Side-chain changes in an antibody Fv against Rof

The starting design is an antibody Fv modelled against the transcriptional antiterminator Rof from Amphritea, possibly one domain of it.

Target sequence: MSEYIPIQCGLHDSYELACIRNLVDKVIWRGDDGQIHRHKLRFLTIEIKDGGEYLVAADQDGIPFHIRLDRIESMPPGHQKA

Starting design: VH: QVQLVQSGAEVKKPGASVKVSCKASGYTFTRHPIHWVRQAPGQGLEWMGYIDPYRGKAKYHQNFKDRVTMTRDTSISTAYMELSRLRSDDTAVYYCARISYSKKSPRMTVYWGQGTTVTVSS VL: DIVMSQSPSSLSASVGDRVTITCKSSQSDDHEDFNIHMIAWYQQKPGKSPKLLIYWANRLESGVPDRFSGSGSGTDFTLTISSLQPEDFATYYCQQNNLIWTFGQGTKLEIK

Modelled complex:
């Protein structure tokens, strides 16, 4: 697993806001296996592990996903590309 | 096992400040936000805010943002809530709490500290 | 801000009764096809910390008796106790939770 590269503060704040608002959106990310994953997820919180920041999210049935923020290729809800 | 152990009861005069501590054990302290909730005698639960112990940043409920400061000391896995300019209606039990989301199953729970009684009287 | 309104504020009931407590949110957190709702129910006895009963509106916390159940969606949620026991007298709170927490004002359940 590559070392975590902190994302920009504005992007982090958008993920935090999405969690505060319990938003649902499609999340696209590259997994540890190099594969692209796409899921429609409800944003729950941000969690820290081993120096990395993770989106904690759940699918429609509550199945959990923990996704490192620097591997997310989609944008959080309401965030505009710089 | 996750535990949140809070500091002991406090008696304060109006105008003073109080700082309540919440020591976490059984998990990596910096991983999860710590929430603070208070309850005045005979009243309901009132959310005050949370702290992200990793970044050291807090968000406060608007009713408290001018008087509350939430901090932490990661070296001793302890969160703090300080309320200033105390009034008699700040008399309450103050709780810390933490949500836990399971990594592998569709479950969550909430862990609560035992509560800290703060009495503000002249 | 989200407001959570509980009803009733208090009620008296006898052992064996079916009890229903309702909670209304000022804003829905529903999304199409999602069956998890960010609503929790707590029981609190005097001098004790709140105890989680129900999470995500309808899921029973481990160790909680199955006479407790939760239901609802949109803005309207219900806690039901199917057969009231003497140990169930307490105050009950609903909560919408995420990184921001909002509690209902509470419902005091008194056993006759």
């Amino acid at each position: 697993m590559s070392e975590y590269i902190p994302i920009q503060c504005g992007l982090h704040d958008s993920y935090e806001l999405a969690c505060i608002r319990n938003l649902v959106d499609k999340v696209i990310w590259r997994g540890d296996d190099g594969q692209i994953h796409r899921h429609k997820l409800r944003f729950l919180t941000i969690e820290i592990k081993d120096g990395g920041e993770y989106l904690v999210a759940a699918d429609q049935d509550g199945i959990p996903f923990h996704i490192r923020l620097d591997r997310i290729e989609s944008m959080p809800p309401g965030h505009q590309k710089a | 096992q996750v535990q949140l152990v809070q500091s002991g009861a406090e008696v304060k005069k109006p105008g003073a400040s109080v700082k309540v501590s919440c020591k976490a054990s059984g998990y990596t302290f910096t991983r999860h936000p710590i929430h603070w909730v208070r309850q005045a005698p005979g009243q309901g639960l009132e959310w005050m805010g949370y702290i992200d112990p990793y970044r050291g940043k807090a968000k406060y409920h608007q009713n408290f943002k001018d008087r509350v400061t939430m901090t932490r000391d990661t070296s001793i896995s302890t969160a703090y809530m300080e309320l200033s300019r105390l009034r008699s209606d700040d008399t309450a039990v103050y709780y810390c709490a933490r949500i836990s989301y399971s990594k592998k199953s569709p479950r969550m729970t909430v862990y609560w500290g035992q509560g800290t009684t703060v009495t503000v009287s002249s | 801000d989200i407001v959570m309104s509980q009803s009733p504020s208090s009620l008296s009931a006898s052992v064996g009764d079916r009890v229903t407590i309702t909670c209304k949110s000022s804003q829905s957190d529903d999304h199409e096809d999602f069956n998890i709702h960010m609503i929790a129910w707590y029981q609190q006895k005097p001098g004790k910390s709140p105890k989680l009963l129900i999470y995500w509106a309808n899921r029973l916390e481990s160790g909680v008796p199955d006479r407790f159940s939760g239901s609802g969606s949109g803005t309207d949620f219900t806690l039901t106790i199917s057969s009231l026991q003497p140990e169930d007298f307490a105050t009950y709170y609903c909560q919408q939770n995420n990184l921001i927490w909002t509690f209902g004002q509470g419902t005091k359940l008194e056993i006759k």

Binder residues are marked HC (heavy chain) or LC (light chain), and unmarked residues are the target's. Numbering runs sequentially along each chain. The heavy chain meets the strand residues L44 to I48 and reaches helical H12 and E16, while the light chain covers C19 to V24, K40 to R42 and the turn around D61. All structures and binding effects here come from computation, not experiment.

1. Problem: What do LC D33A and LC I36R do together in CDR-L1?

Solution: They are predicted to weaken binding greatly. LC D33 only grazes Q60, whereas LC I36 rests against R42 and G62. An arginine there could be repelled by R42, but the design has no reliable pose, and neither change is tested alone.

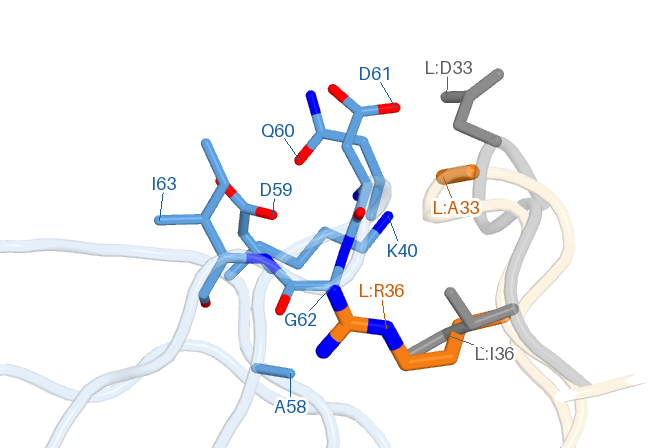
LC I36R and LC D33A laid onto the earlier pose near Q60, D61 and G62, with old side chains gray, new ones orange and target residues blue. In every panel, a dashed line is a polar contact in that particular model; only those that persist from model to model count as bonds in the text.

2. Problem: How does the starting design respond to HC K104V with LC M38W?

Solution: The modelled interaction gets weaker. HC K104 hardly reaches P64, while LC M38 lies among N22, R42 and L44. A rigid indole may fit poorly where flexible methionine sits, though the new contacts are uncertain and the two effects cannot be separated.

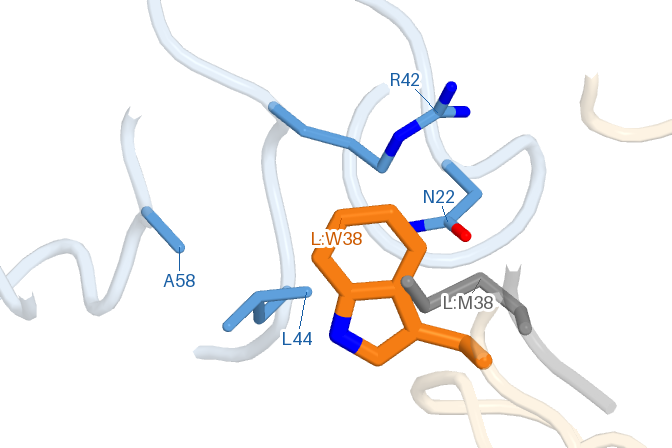
LC M38W beside target N22, R42 and L44.

3. Problem: What follows from LC D29P and LC E32F?

Solution: This pair is expected to reduce affinity. LC D29 has a backbone hydrogen bond with R42, and LC E32 brushes K40. Proline could distort the loop, and both changes remove negative charge near basic target residues. Without a dependable pose, these remain possibilities.

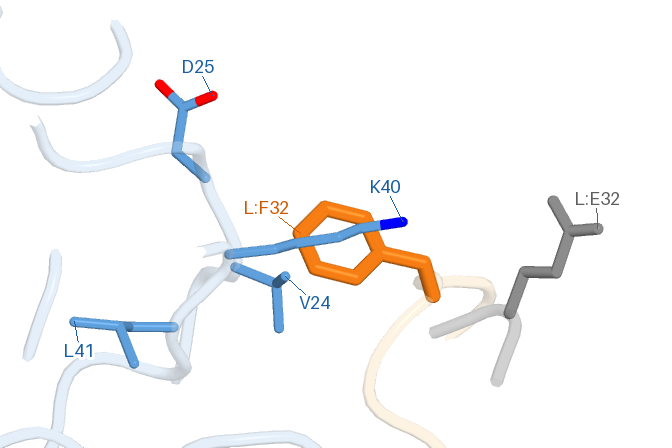
LC E32F laid onto the earlier pose near target V24, D25, K40 and L41.

4. Problem: What is the effect of LC F34T alone?

Solution: It is predicted to destabilize the complex severely. The ring of LC F34 touches V24, K40, L41, R42, D59 and Q60, bridging separate stretches of the target. Small, polar threonine probably cannot fill that space, although the design cannot be placed with confidence.

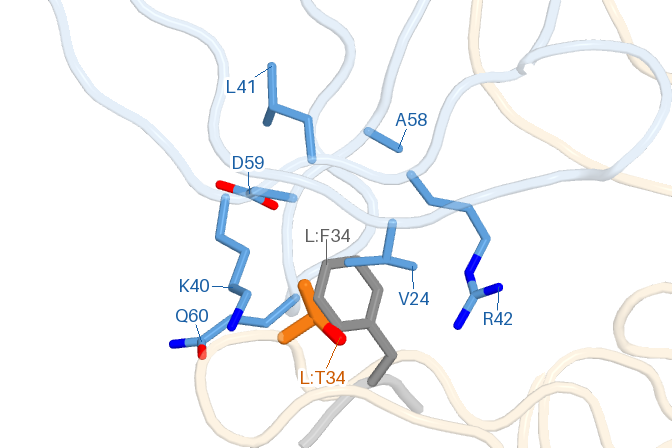
LC F34T among target V24, K40, L41, R42, D59 and Q60.

5. Problem: How does HC R55I fare in CDR-H2?

Solution: It is expected to hurt. HC R55 lies against H12, hydrogen-bonds to it and forms a salt bridge with E53. An isoleucine side chain can make neither polar interaction, which may matter, but no trustworthy pose shows what it does instead.

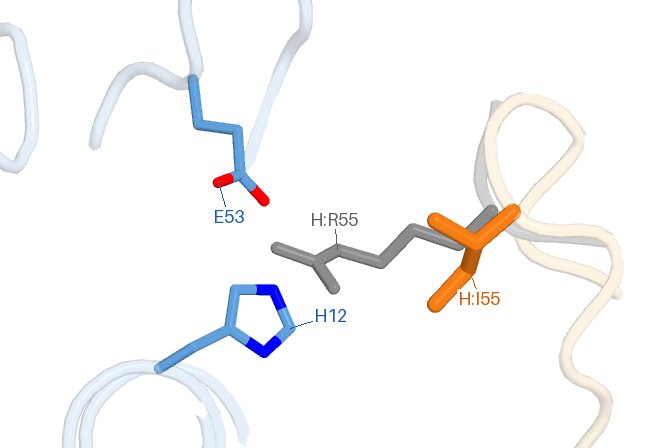
HC R55I laid onto the earlier pose beside target H12 and E53.

6. Problem: What happens with HC K104T and LC N98T?

Solution: Together they are predicted to strengthen binding, and both are carried forward in the best design so far. LC T98 keeps the hydrogen bond to the I20 backbone and still touches N22, but gives up the packing against I20 and the hydrogen bond to N22. HC T104, like the lysine, only skims P64. Compact threonine may suit either site, but the contacts do not explain the gain or show which change supplies it.

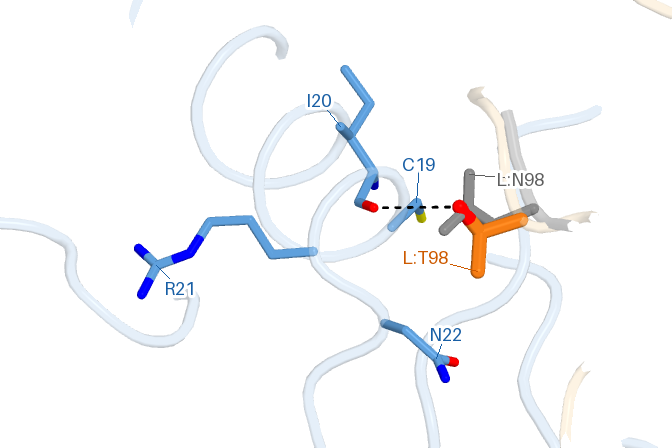
LC N98T beside target C19, I20, R21 and N22.

7. Problem: What do HC P106K and LC M38Y do to this new design?

Solution: The modelled interaction gets much weaker. HC P106 sits against G62, and LC M38 against N22, R42 and L44, while their replacements cannot be located reliably. Losing proline may loosen CDR-H3, and tyrosine may crowd the methionine's site, as suspected for tryptophan in design 2. Either change could be responsible.

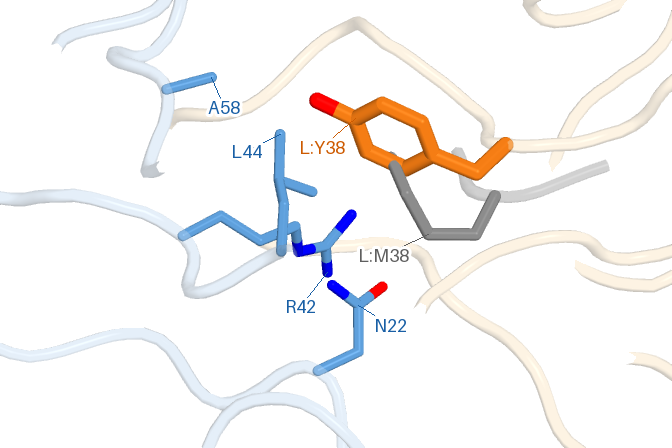
LC M38Y beside target N22, R42 and L44.

8. Problem: What comes of HC S105T in CDR-H3?

Solution: It is expected to enhance affinity, and it joins the best design so far. Serine makes glancing contact with P64, and threonine lightly touches G62 as well. The added methyl group may improve the fit or steady the loop, since such faint contact explains little by itself.

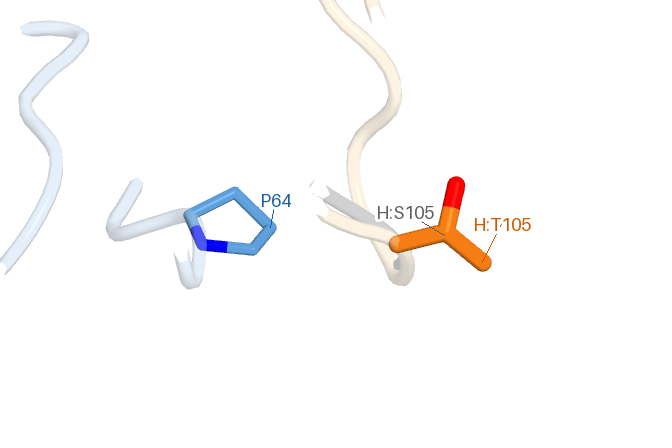
HC S105T near target P64.

9. Problem: How does HC Y101H affect the complex?

Solution: The change is predicted to destabilize it greatly. HC Y101 lies across L44, T45 and V56, whereas histidine retains L44 and V56 but loses T45. A smaller, more polar ring probably covers this mostly nonpolar strand surface less well.

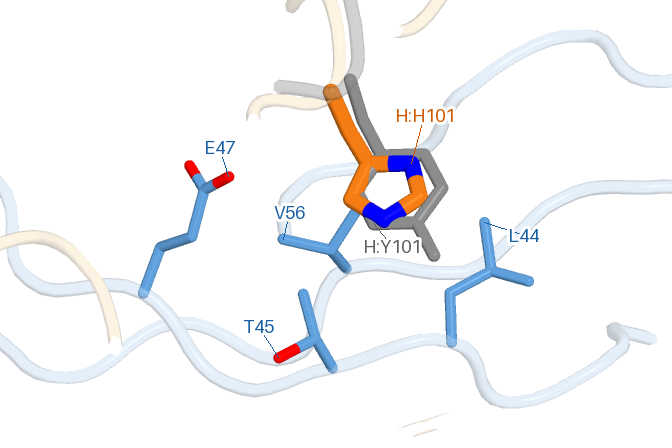
HC Y101H against target L44, T45, E47 and V56.

10. Problem: What does HC R55G do?

Solution: Predicted binding stays about the same, and the change is not kept. The contacts with H12 and E53 disappear, but HC T30 now meets E47, HC P53 meets I48, and LC I36 gains a backbone hydrogen bond with R42. Glycine's flexibility may allow a compensating adjustment that isoleucine does not.

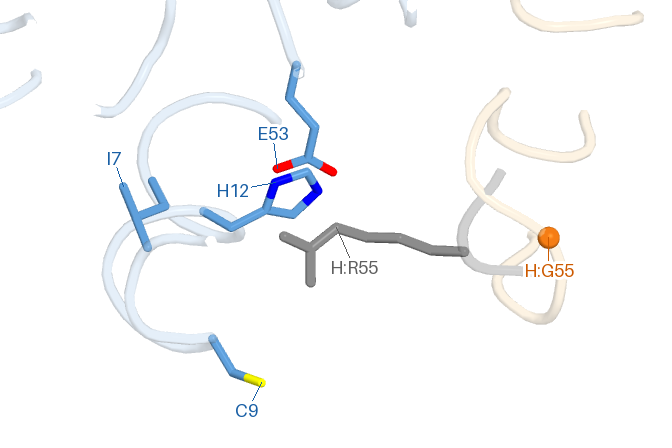
HC R55G near target I7, C9, H12 and E53.

11. Problem: What results from HC R31Q with HC T104L?

Solution: The modelled interaction is essentially unchanged, so the best design so far stands. In that design HC R31 touches E47 and I48, with a salt bridge to E47 and a backbone-to-backbone hydrogen bond with I48. Glutamine keeps only the I48 interactions, and HC L104 stays at the fringe of P64. The salt bridge seems dispensable, unless the two changes offset each other.

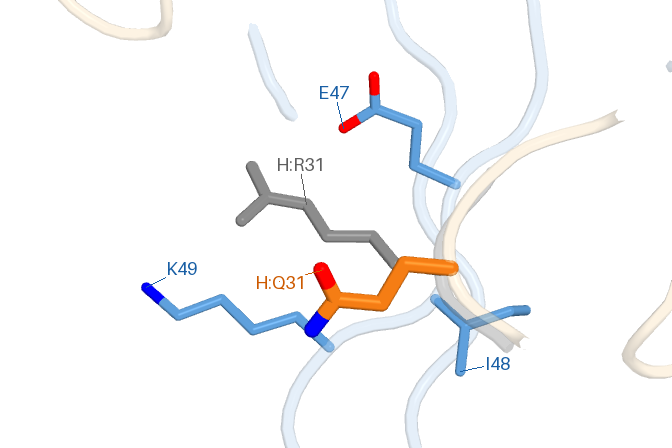
HC R31Q beside target E47, I48 and K49.

12. Problem: How does HC R55S compare with the best design so far?

Solution: It is predicted to weaken binding sharply. Serine loses the hold on H12 and E53 and finds no steady partner. LC H31 gains contact with R42 and LC I36 a backbone hydrogen bond to it, but the heavy-chain gains seen with glycine are absent. Serine may lack both arginine's reach and glycine's freedom.

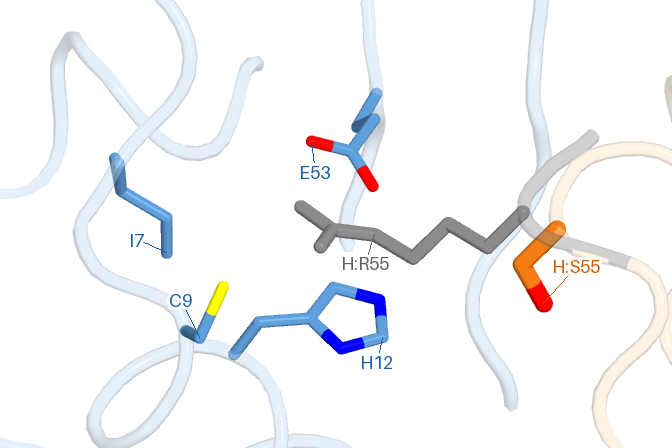
HC R55S near target I7, C9, H12 and E53.

13. Problem: What is the outcome of LC H31Y?

Solution: This change is expected to reduce affinity. Histidine rests on V24, and tyrosine reaches L23 and R42 in addition. The wider contact does not account for the result, though the larger ring might strain CDR-L1 or bury its hydroxyl without a partner.

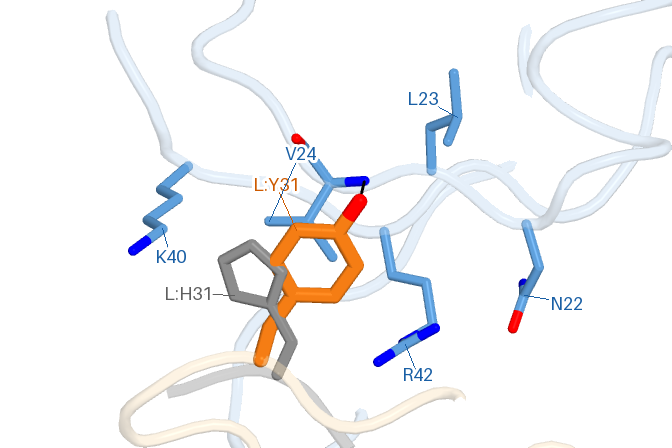
LC H31Y beside target L23, V24 and R42.

14. Problem: What does HC R31S do in CDR-H1?

Solution: It is predicted to stabilize the complex and is carried forward. Serine preserves the packing and backbone hydrogen bond with I48 while losing the contact and salt bridge with E47. Glutamine keeps the same contacts in design 11, so they do not explain the gain. Perhaps a short side chain allows the backbone pairing without the cost of ordering a long one.

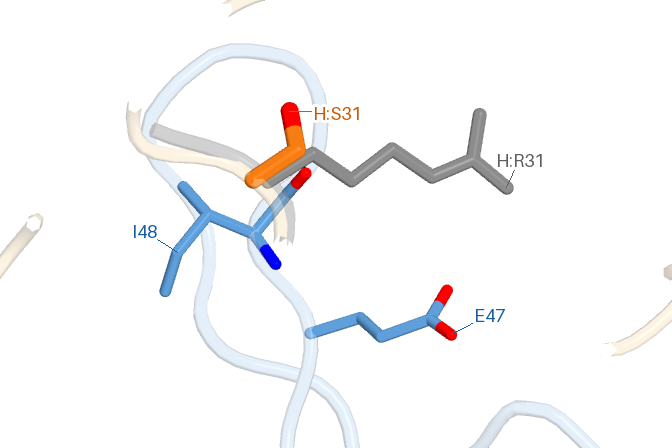
HC R31S beside target E47 and I48.

15. Problem: How does the design respond to HC Y50N?

Solution: The modelled interaction gets far weaker. HC Y50 hydrogen-bonds to E16, and the shorter asparagine makes no lasting target contact. HC K59 gains a salt bridge with E16, but negatively charged HC D52 also comes close to that glutamate, and LC I36 shifts from D61 to R42. The lost bond and the charge repulsion plausibly outweigh the new bridge.

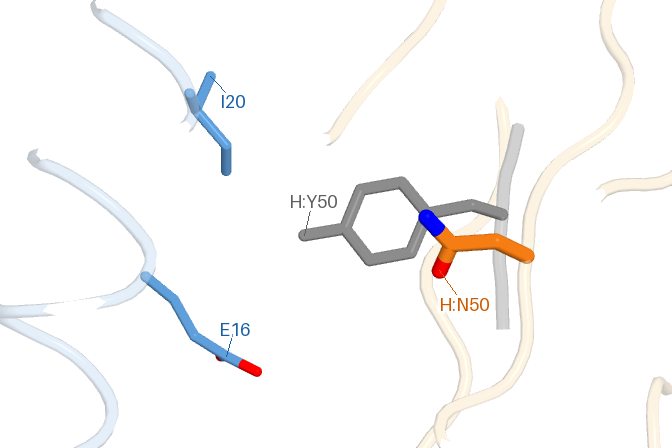
HC Y50N near target E16 and I20.

16. Problem: What happens with HC T104W and LC N35Q?

Solution: The pair is expected to hurt. LC Q35 keeps the backbone pairing with Q60 but loses asparagine's hydrogen bond to D61, while HC W104 still only grazes P64. Nearby, LC I36 trades D61 for R42, LC M38 trades R42 for N22, and LC W56 leaves G62. The longer amide may upset the fit around this turn, though the tryptophan could also contribute.

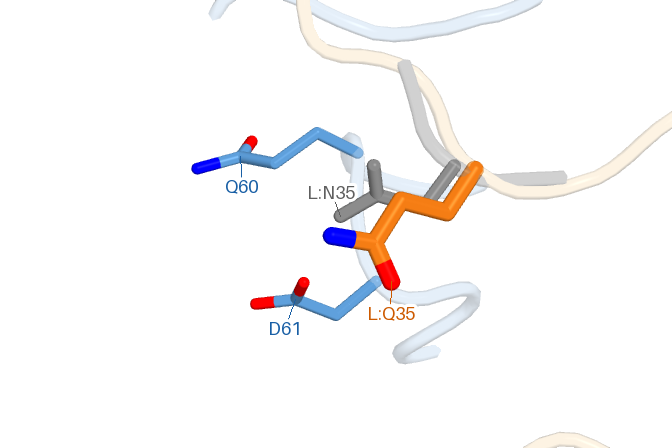
LC N35Q beside target Q60 and D61.

The best design overall is design 14, which carries HC R31S, HC K104T, HC S105T and LC N98T. It is predicted to bind far more strongly than the start, and its interface is modelled with moderate confidence.

Final design: VH: QVQLVQSGAEVKKPGASVKVSCKASGYTFTSHPIHWVRQAPGQGLEWMGYIDPYRGKAKYHQNFKDRVTMTRDTSISTAYMELSRLRSDDTAVYYCARISYSKTTPRMTVYWGQGTTVTVSS VL: DIVMSQSPSSLSASVGDRVTITCKSSQSDDHEDFNIHMIAWYQQKPGKSPKLLIYWANRLESGVPDRFSGSGSGTDFTLTISSLQPEDFATYYCQQNTLIWTFGQGTKLEIK

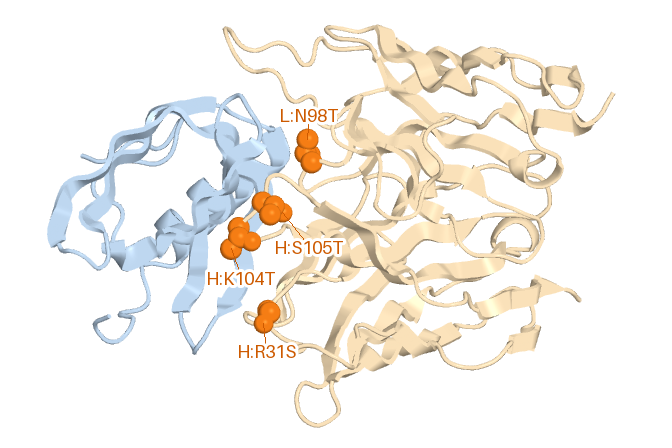
The final complex, with the target pale blue, the binder pale orange and side chains that differ from the start as orange spheres.

Against this target, the predictions favor large aromatics at three positions: LC F34 between V24, R42 and Q60, HC Y101 across L44, T45 and V56, and HC Y50 within hydrogen-bonding reach of E16. They also favor HC R55 facing H12 and E53, with glycine the only tested replacement that holds level. Small hydroxyl-bearing residues are preferred at HC S31, whose backbone pairs with I48, at HC T105, and jointly at HC T104 and LC T98.

Paired changes suggest, less firmly, keeping nonaromatic hydrophobic residues at LC I36 and LC M38, the short amide of LC N35 beside D61, and HC P106. The predictions argue against shrinking the three aromatics or enlarging LC H31 to tyrosine, and tentatively against making CDR-L1 more positive near K40 and R42.